The target was the LXG domain of a WXG superfamily protein from Butyrivibrio.

Target sequence: MIFSAMMNPEIILLQRKIADYPERIDKMQKRYALVRAPKANNIESAIKGLNAYILQLKVNSGSFDKISEFINADLKRLEELMQEAWNGEDDSKESLQLSHVQLQHAAATVETYCRSIDAQLDGAQVALDKLKLAQKQKKTFDVVNLLAMIEKGDGYTL

Starting minibinder sequence: MTPEEIAKAKAELAELIEKGEKLIESGKLSEEDKERAKKRIKRAKRRLRIAKFFSAEFQASIFADGIKFIKALLEKAKQ

In silico complex, binder last:
Amino acid sequence: MIFSAMMNPEIILLQRKIADYPERIDKMQKRYALVRAPKANNIESAIKGLNAYILQLKVNSGSFDKISEFINADLKRLEELMQEAWNGEDDSKESLQLSHVQLQHAAATVETYCRSIDAQLDGAQVALDKLKLAQKQKKTFDVVNLLAMIEKGDGYTL
Amino acid sequence: MTPEEIAKAKAELAELIEKGEKLIESGKLSEEDKERAKKRIKRAKRRLRIAKFFSAEFQASIFADGIKFIKALLEKAKQ
């Protein structure tokens, strides 16, 4: 067949998808940036605020997890196409290598946001557990300081 | 971090993931801790799959995150 050098339409579609990730990630980051630690001056209000904060973090975490799975699938497919291009003397080798660098960067960016949300969730959960215990024991607690520490990123781990 | 140290961290994370999965199945965790553990373990597994696409420093950091989380989970379950 004299058309053996025709472009693989899968490559074109994949590369368009890869080129769109930065804009998609930017929109997701802007939504996530609106999620802030609660402000409260008593245990009951802080517990309510932390529950809402945790839910918002979980929603954003789910969004970043989903796009990460898409990026992971695209990385796998891109590697297969790159191997085929190397084996077949394909003119698309350099274009695919550029797309690979772009996709690696997108993957790292998303994982960075997932890590940030993980740290925030860990700290928020520890704070919530401490406040629930103080409430159960009818003890006072420095709520303002606790919430300020969460906002500064002084995370609590399990 | 050397390639050997990264490989050791990757192997440690893989081993801890197995322990974490067994802990989830054991029924020793609260429902809240179980939900968190499932999500974080799923994320750790994804990171093991895609780690090769990242710099050595980034690989080390994402493995350390998973290791730290699962170790804390196992320690909490002993109490």

No experiment stands behind these structures or binding outcomes; all are computed predictions.

## Candidate 1: binder position 47

Taken on its own, mutating arginine 47 to glutamine appeared to favor predicted binding. On the binder's second helix, Arg47 had formed salt bridges with target Glu111 and Asp118. Glutamine instead lay against Glu111 and hydrogen-bonded to it, suggesting that a shorter, neutral side chain suited this spot despite the acidic surroundings. The candidate became the incumbent, the best design so far.

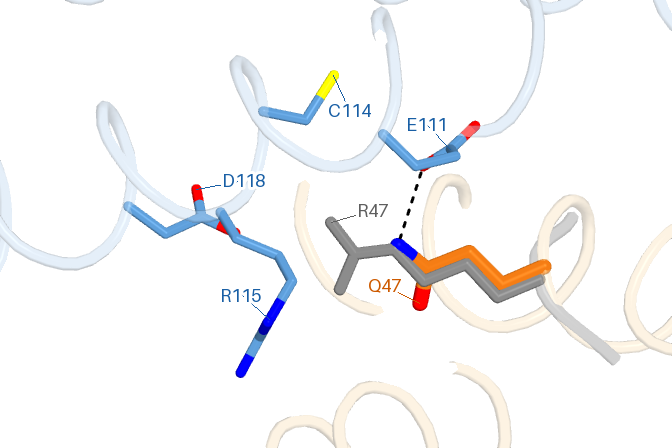
Arginine 47 to glutamine, with the old side chain in gray, the new in orange, and target Glu111, Cys114, Arg115 and Asp118 in blue. Each close-up shows one of several predicted models, with close polar atoms joined by dashes; some don't hold up in repeat predictions, and the text doesn't count them.

## Candidate 2: binder position 54

When phenylalanine 54 was mutated to histidine, predicted binding went down. From the loop after the second helix, Phe54 had rested on target Ala107, Ala108 and Glu111. Histidine reached only the alanines, whose methyl groups probably suited its smaller, more polar ring less well. Phenylalanine was retained.

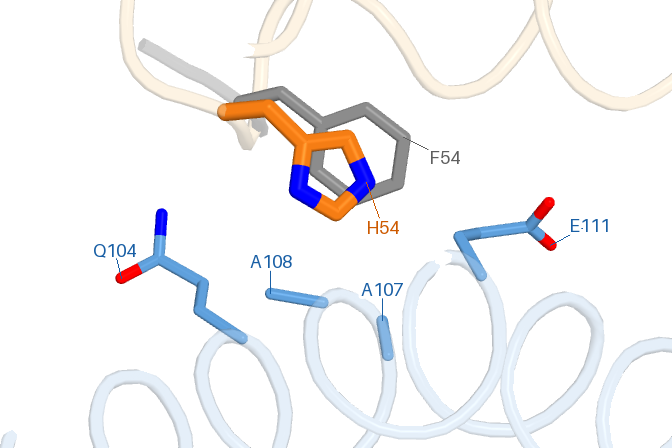
Phenylalanine 54 to histidine, beside target Gln104, Ala107, Ala108 and Glu111.

## Candidate 3: binder positions 39 and 53

Two mutations were made in the second helix: lysine 39 to tryptophan and phenylalanine 53 to tyrosine. The predicted outcome was an improvement. Lys39 had only grazed the target, whereas the broad tryptophan ring lay against target Lys58, Ser61 and Leu121. Tyr53 preserved the ring contacts with target Leu75, Glu79, His100 and Gln104 and added a hydrogen bond to Glu79, although binder Lys52 lost its salt bridge to that residue. Either mutation could have supplied the gain, and both were carried forward.

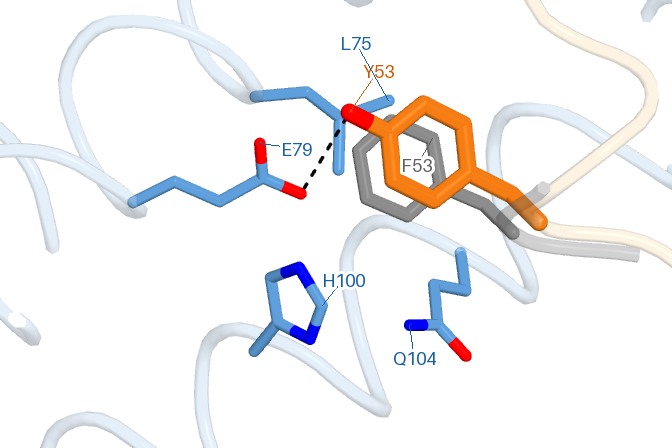
Phenylalanine 53 to tyrosine, among target Leu75, Glu79, His100 and Gln104.

## Candidate 4: binder position 49

By itself, arginine 49 to lysine appeared neutral for predicted binding. Arg49, on the second helix, had paired with target Glu69, while lysine found no lasting partner. That salt bridge therefore seemed to contribute little. The incumbent stood.

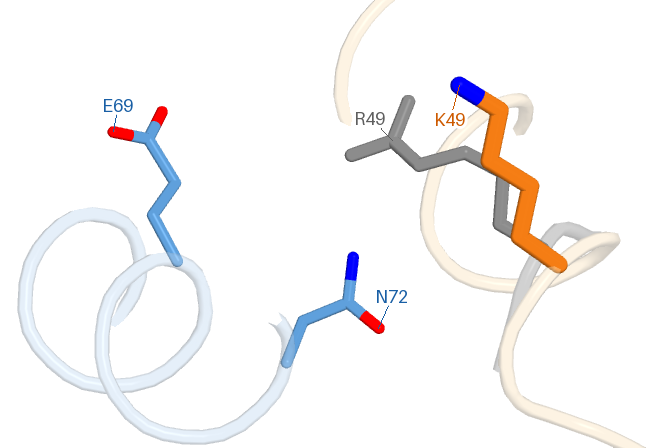
Arginine 49 to lysine, near target Glu69 and Asn72.

## Candidate 5: binder position 53

With tyrosine 53 mutated to valine, computed binding fell. Valine still touched target Leu75 and Gln104 but gave up His100 and Glu79, including the hydrogen bond. A short, branched side chain apparently could not span the patch that the aromatic ring had covered, and tyrosine stayed.

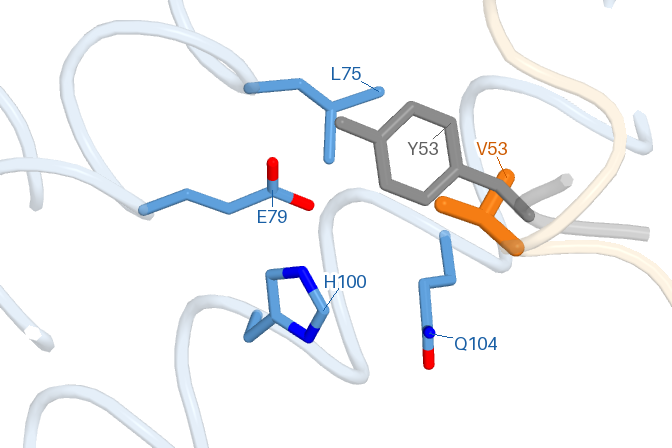
Tyrosine 53 to valine, with target Leu75, Glu79, His100 and Gln104.

## Candidate 6: binder positions 40 and 58

The binder received arginine 40 to glutamate and phenylalanine 58 to isoleucine. The result was a large decline in predicted binding. Arg40 had formed salt bridges with target Asp118 and Asp122, and Phe58, on the third helix, had covered target Ala108, Glu111 and Arg115. Neither replacement held a steady contact. Reversing a charge beside two aspartates and removing a broad ring were both plausible causes, but their shares could not be separated. Neither mutation was kept.

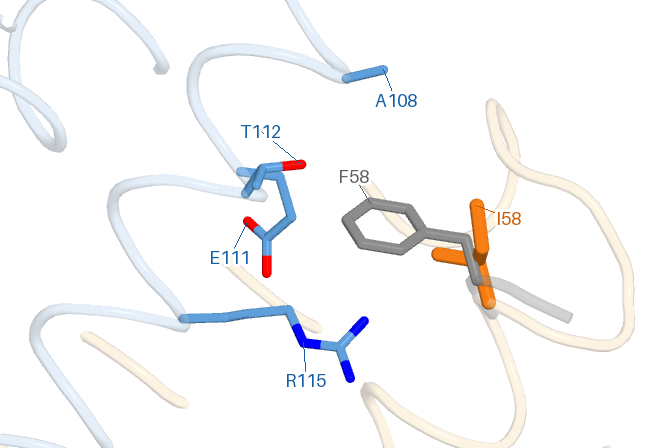
Phenylalanine 58 to isoleucine, near target Ala108, Glu111, Thr112 and Arg115.

## Candidate 7: binder position 62

Taken alone, isoleucine 62 to glutamate appeared to disfavor predicted binding strongly. Ile62, on the third helix, had leaned on target Arg115. Glutamate formed a salt bridge with that arginine but also approached the like charge of target Glu111, and binder Arg43 lost polar contacts elsewhere. The loss of isoleucine's hydrophobic bulk, perhaps compounded by repulsion, may have outweighed the new pairing. The incumbent remained.

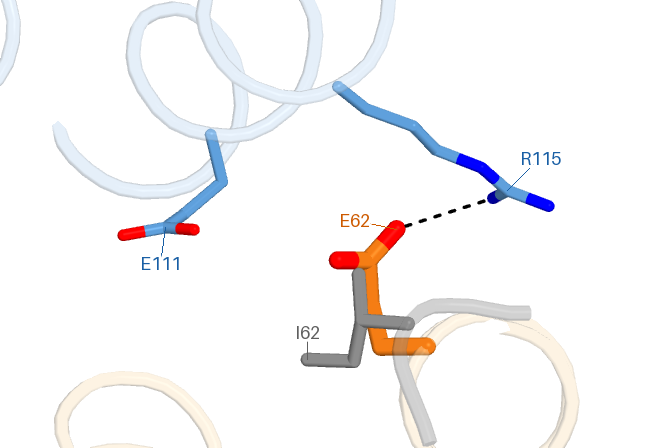
Isoleucine 62 to glutamate, beside target Glu111 and Arg115.

## Candidate 8: binder positions 43 and 61

When arginine 43 to isoleucine was combined with serine 61 to methionine, modelled binding went down. Arg43 had linked target Asp65 and Asp118 through salt bridges and hydrogen-bonded to target Ser61 and the backbone of Cys114. Isoleucine merely rested against Asp118. On the third helix, methionine made fuller contact with target Arg115 than serine had. The lost polar network was the likelier cause, though neither mutation was tested alone. Both were discarded.

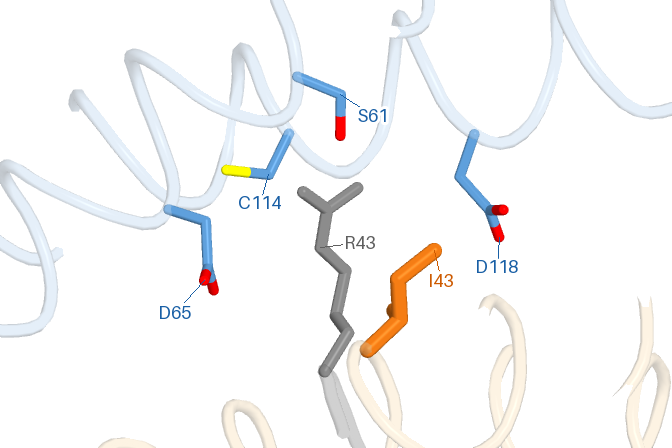
Arginine 43 to isoleucine, among target Ser61, Asp65, Cys114 and Asp118.

## Candidate 9: binder position 51

One mutation was made in the second helix: alanine 51 to valine. The outcome for predicted binding was an improvement. Neither residue had a steady target contact. Neighboring Ile50 exchanged contact with target Glu111 for Leu75, and other contacts came and went without clearly explaining the gain. This candidate became the incumbent.

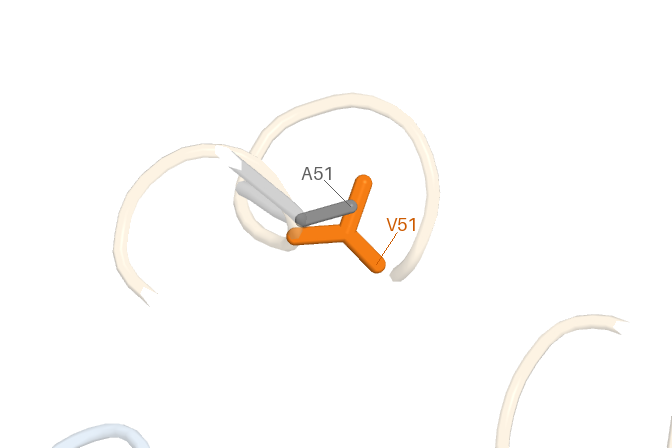
Alanine 51 to valine, with no target residue near enough to be drawn.

## Candidate 10: binder position 68

On its own, lysine 68 to arginine appeared to leave predicted binding about the same. Neither side chain engaged the target consistently from this third-helix site, so exchanging one positive residue for another presumably altered little. Lysine was retained.

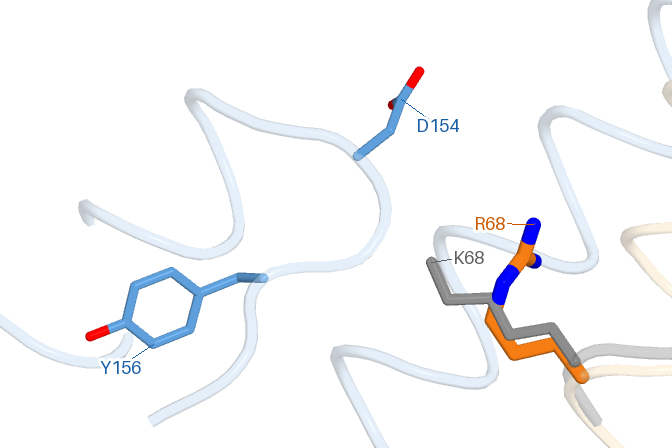
Lysine 68 to arginine, with target Asp154 and Tyr156.

## Candidate 11: binder position 36

When arginine 36 was mutated to leucine, computed binding essentially stayed put. Both side chains lay against target Gln125 from the second helix, suggesting that this contact needed no positive charge. The incumbent kept its arginine.

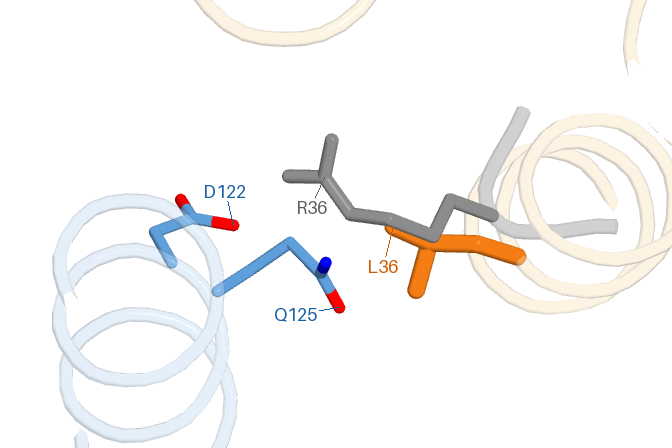
Arginine 36 to leucine, beside target Asp122 and Gln125.

## Candidate 12: binder positions 43 and 61

Two mutations were introduced: arginine 43 to lysine and serine 61 to phenylalanine. The predicted outcome was a steep decline. Lysine preserved the salt bridge to target Asp118 but lost the contacts with target Ser61, Asp65 and Cys114. Phenylalanine pressed against target Arg115, replacing a hydrogen bond that binder Ser61 made in this incumbent. Charge alone may not have substituted for arginine's branched hydrogen-bonding group, although added bulk at position 61 could also have been responsible. The pair was rejected.

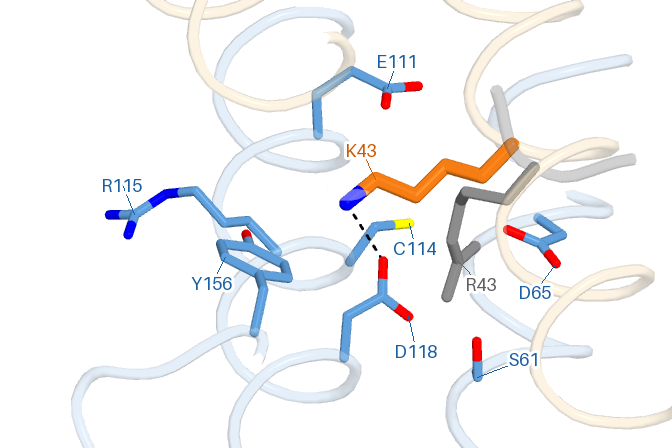
Arginine 43 to lysine, with target residues including Ser61, Asp65, Cys114 and Asp118.

## Candidate 13: binder position 40

In isolation, arginine 40 to glycine appeared to weaken predicted binding greatly. The salt bridges to target Asp118 and Asp122 vanished, and binder Arg43 lost its bonds to target Ser61 and Asp65. Arg40 thus seemed to anchor this stretch of the interface, although glycine's flexibility might also have loosened the helix. Arginine stayed.

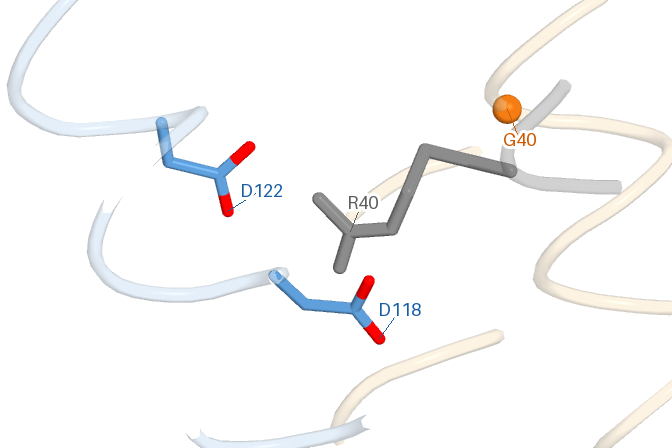
Arginine 40 to glycine, opposite target Asp118 and Asp122.

## Candidate 14: binder position 62

Once isoleucine 62 was mutated to valine, modelled binding dropped sharply. In this incumbent Ile62 only brushed target Arg115, as did valine, so the direct contacts did not explain the loss. Since glutamate had also fared badly, isoleucine's size and shape may have mattered to the binder's own packing. The mutation was not kept.

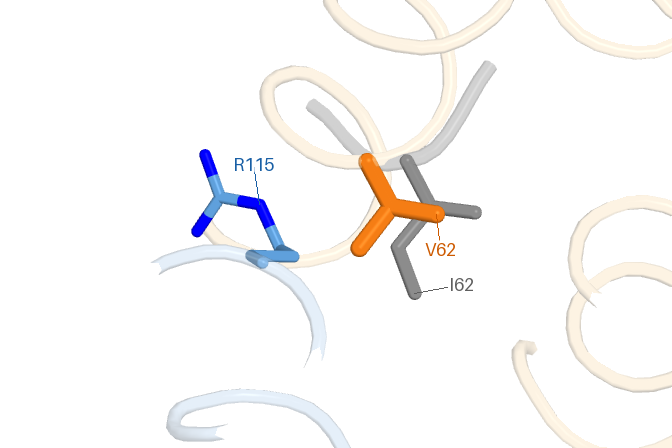
Isoleucine 62 to valine, near target Arg115.

## Candidate 15: binder positions 36 and 39

The binder was given arginine 36 to tyrosine and tryptophan 39 to isoleucine. The outcome was no appreciable change in predicted binding. Tyrosine maintained contact with target Gln125, reached Leu121 and hydrogen-bonded to Asp122. Isoleucine touched target Lys58, whereas tryptophan had rested on target Ser61. The mutations might each have been neutral or might have offset one another. The incumbent stood.

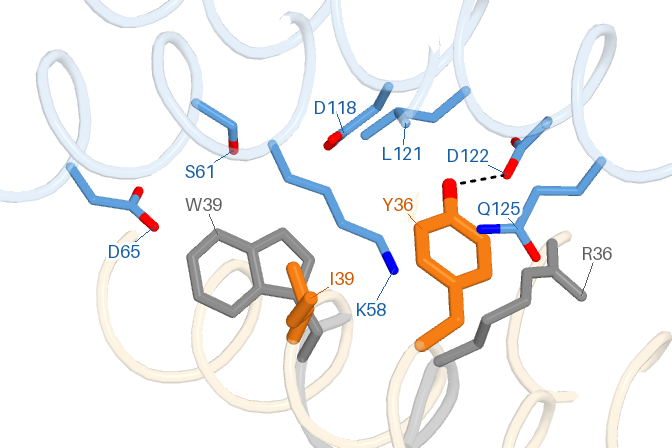
Arginine 36 to tyrosine and tryptophan 39 to isoleucine, with target residues including Lys58, Ser61, Leu121, Asp122 and Gln125.

## Candidate 16: binder positions 46 and 58

Taken together, arginine 46 to aspartate and phenylalanine 58 to lysine appeared to disfavor predicted binding severely. Arg46 had formed salt bridges with target Asp65 and Glu111 and a hydrogen bond with Ser68. Aspartate instead placed a negative charge beside target Asp65 and Glu69. Lys58 kept phenylalanine's contacts with target Ala108 and Glu111 and hydrogen-bonded to Thr112, but brought a positive charge close to Arg115. Repulsion at either site could have contributed, and both mutations were discarded.

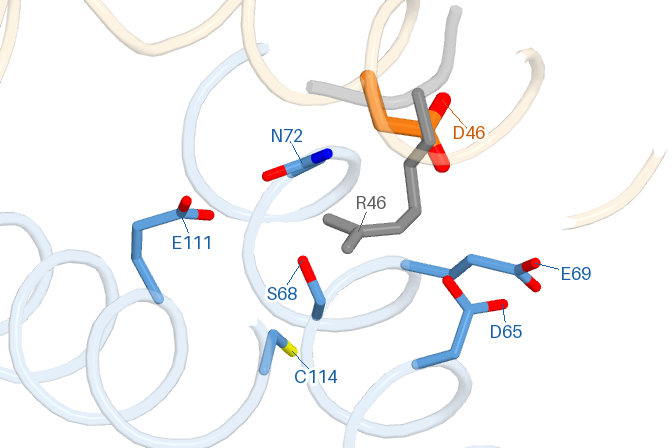
Arginine 46 to aspartate, with target residues including Asp65, Ser68, Glu69 and Glu111.

## What the predictions favored

The best design overall was candidate 9, predicted to bind far better than the starting minibinder, with a confidently modelled interface. It carried lysine 39 to tryptophan, arginine 47 to glutamine, alanine 51 to valine and phenylalanine 53 to tyrosine.

Final sequence: MTPEEIAKAKAELAELIEKGEKLIESGKLSEEDKERAKWRIKRAKRQLRIVKYFSAEFQASIFADGIKFIKALLEKAKQ

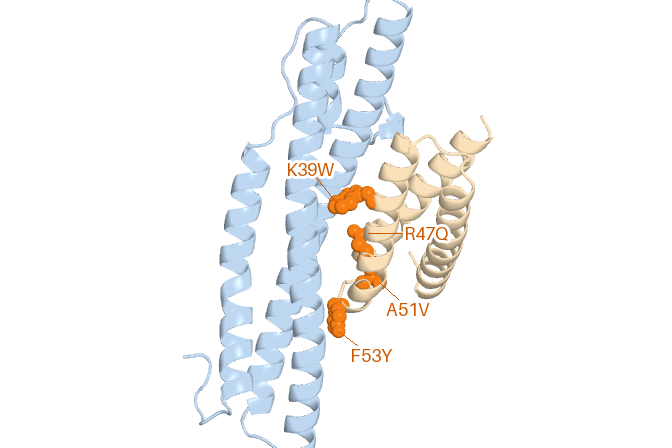
The whole final complex, with the target in pale blue, the binder in pale orange and side chains that differ from the start as orange spheres.

The predictions favored arginines at binder positions 40, 43 and 46, aligned along one helix opposite target Asp65, Glu111, Asp118 and Asp122, although only position 40 was tested alone. Beside them, neutral glutamine was preferred at position 47. Aromatic rings carried the adjoining surface: Tyr53 at target Leu75 and Glu79, and Phe54 and Phe58 around target Ala108, with the evidence for Phe58 coming only from paired mutations. Valine at 51 and isoleucine at 62 were favored despite little direct contact, while binder positions 36, 49 and 68 tolerated the replacements tried.

The predictions argued against shortening the central arginines or reversing their charge, shrinking the aromatic rings, and replacing Ile62. Less certainly, they favored keeping a small serine at binder position 61 and avoiding like charges beside target Glu111 and Arg115.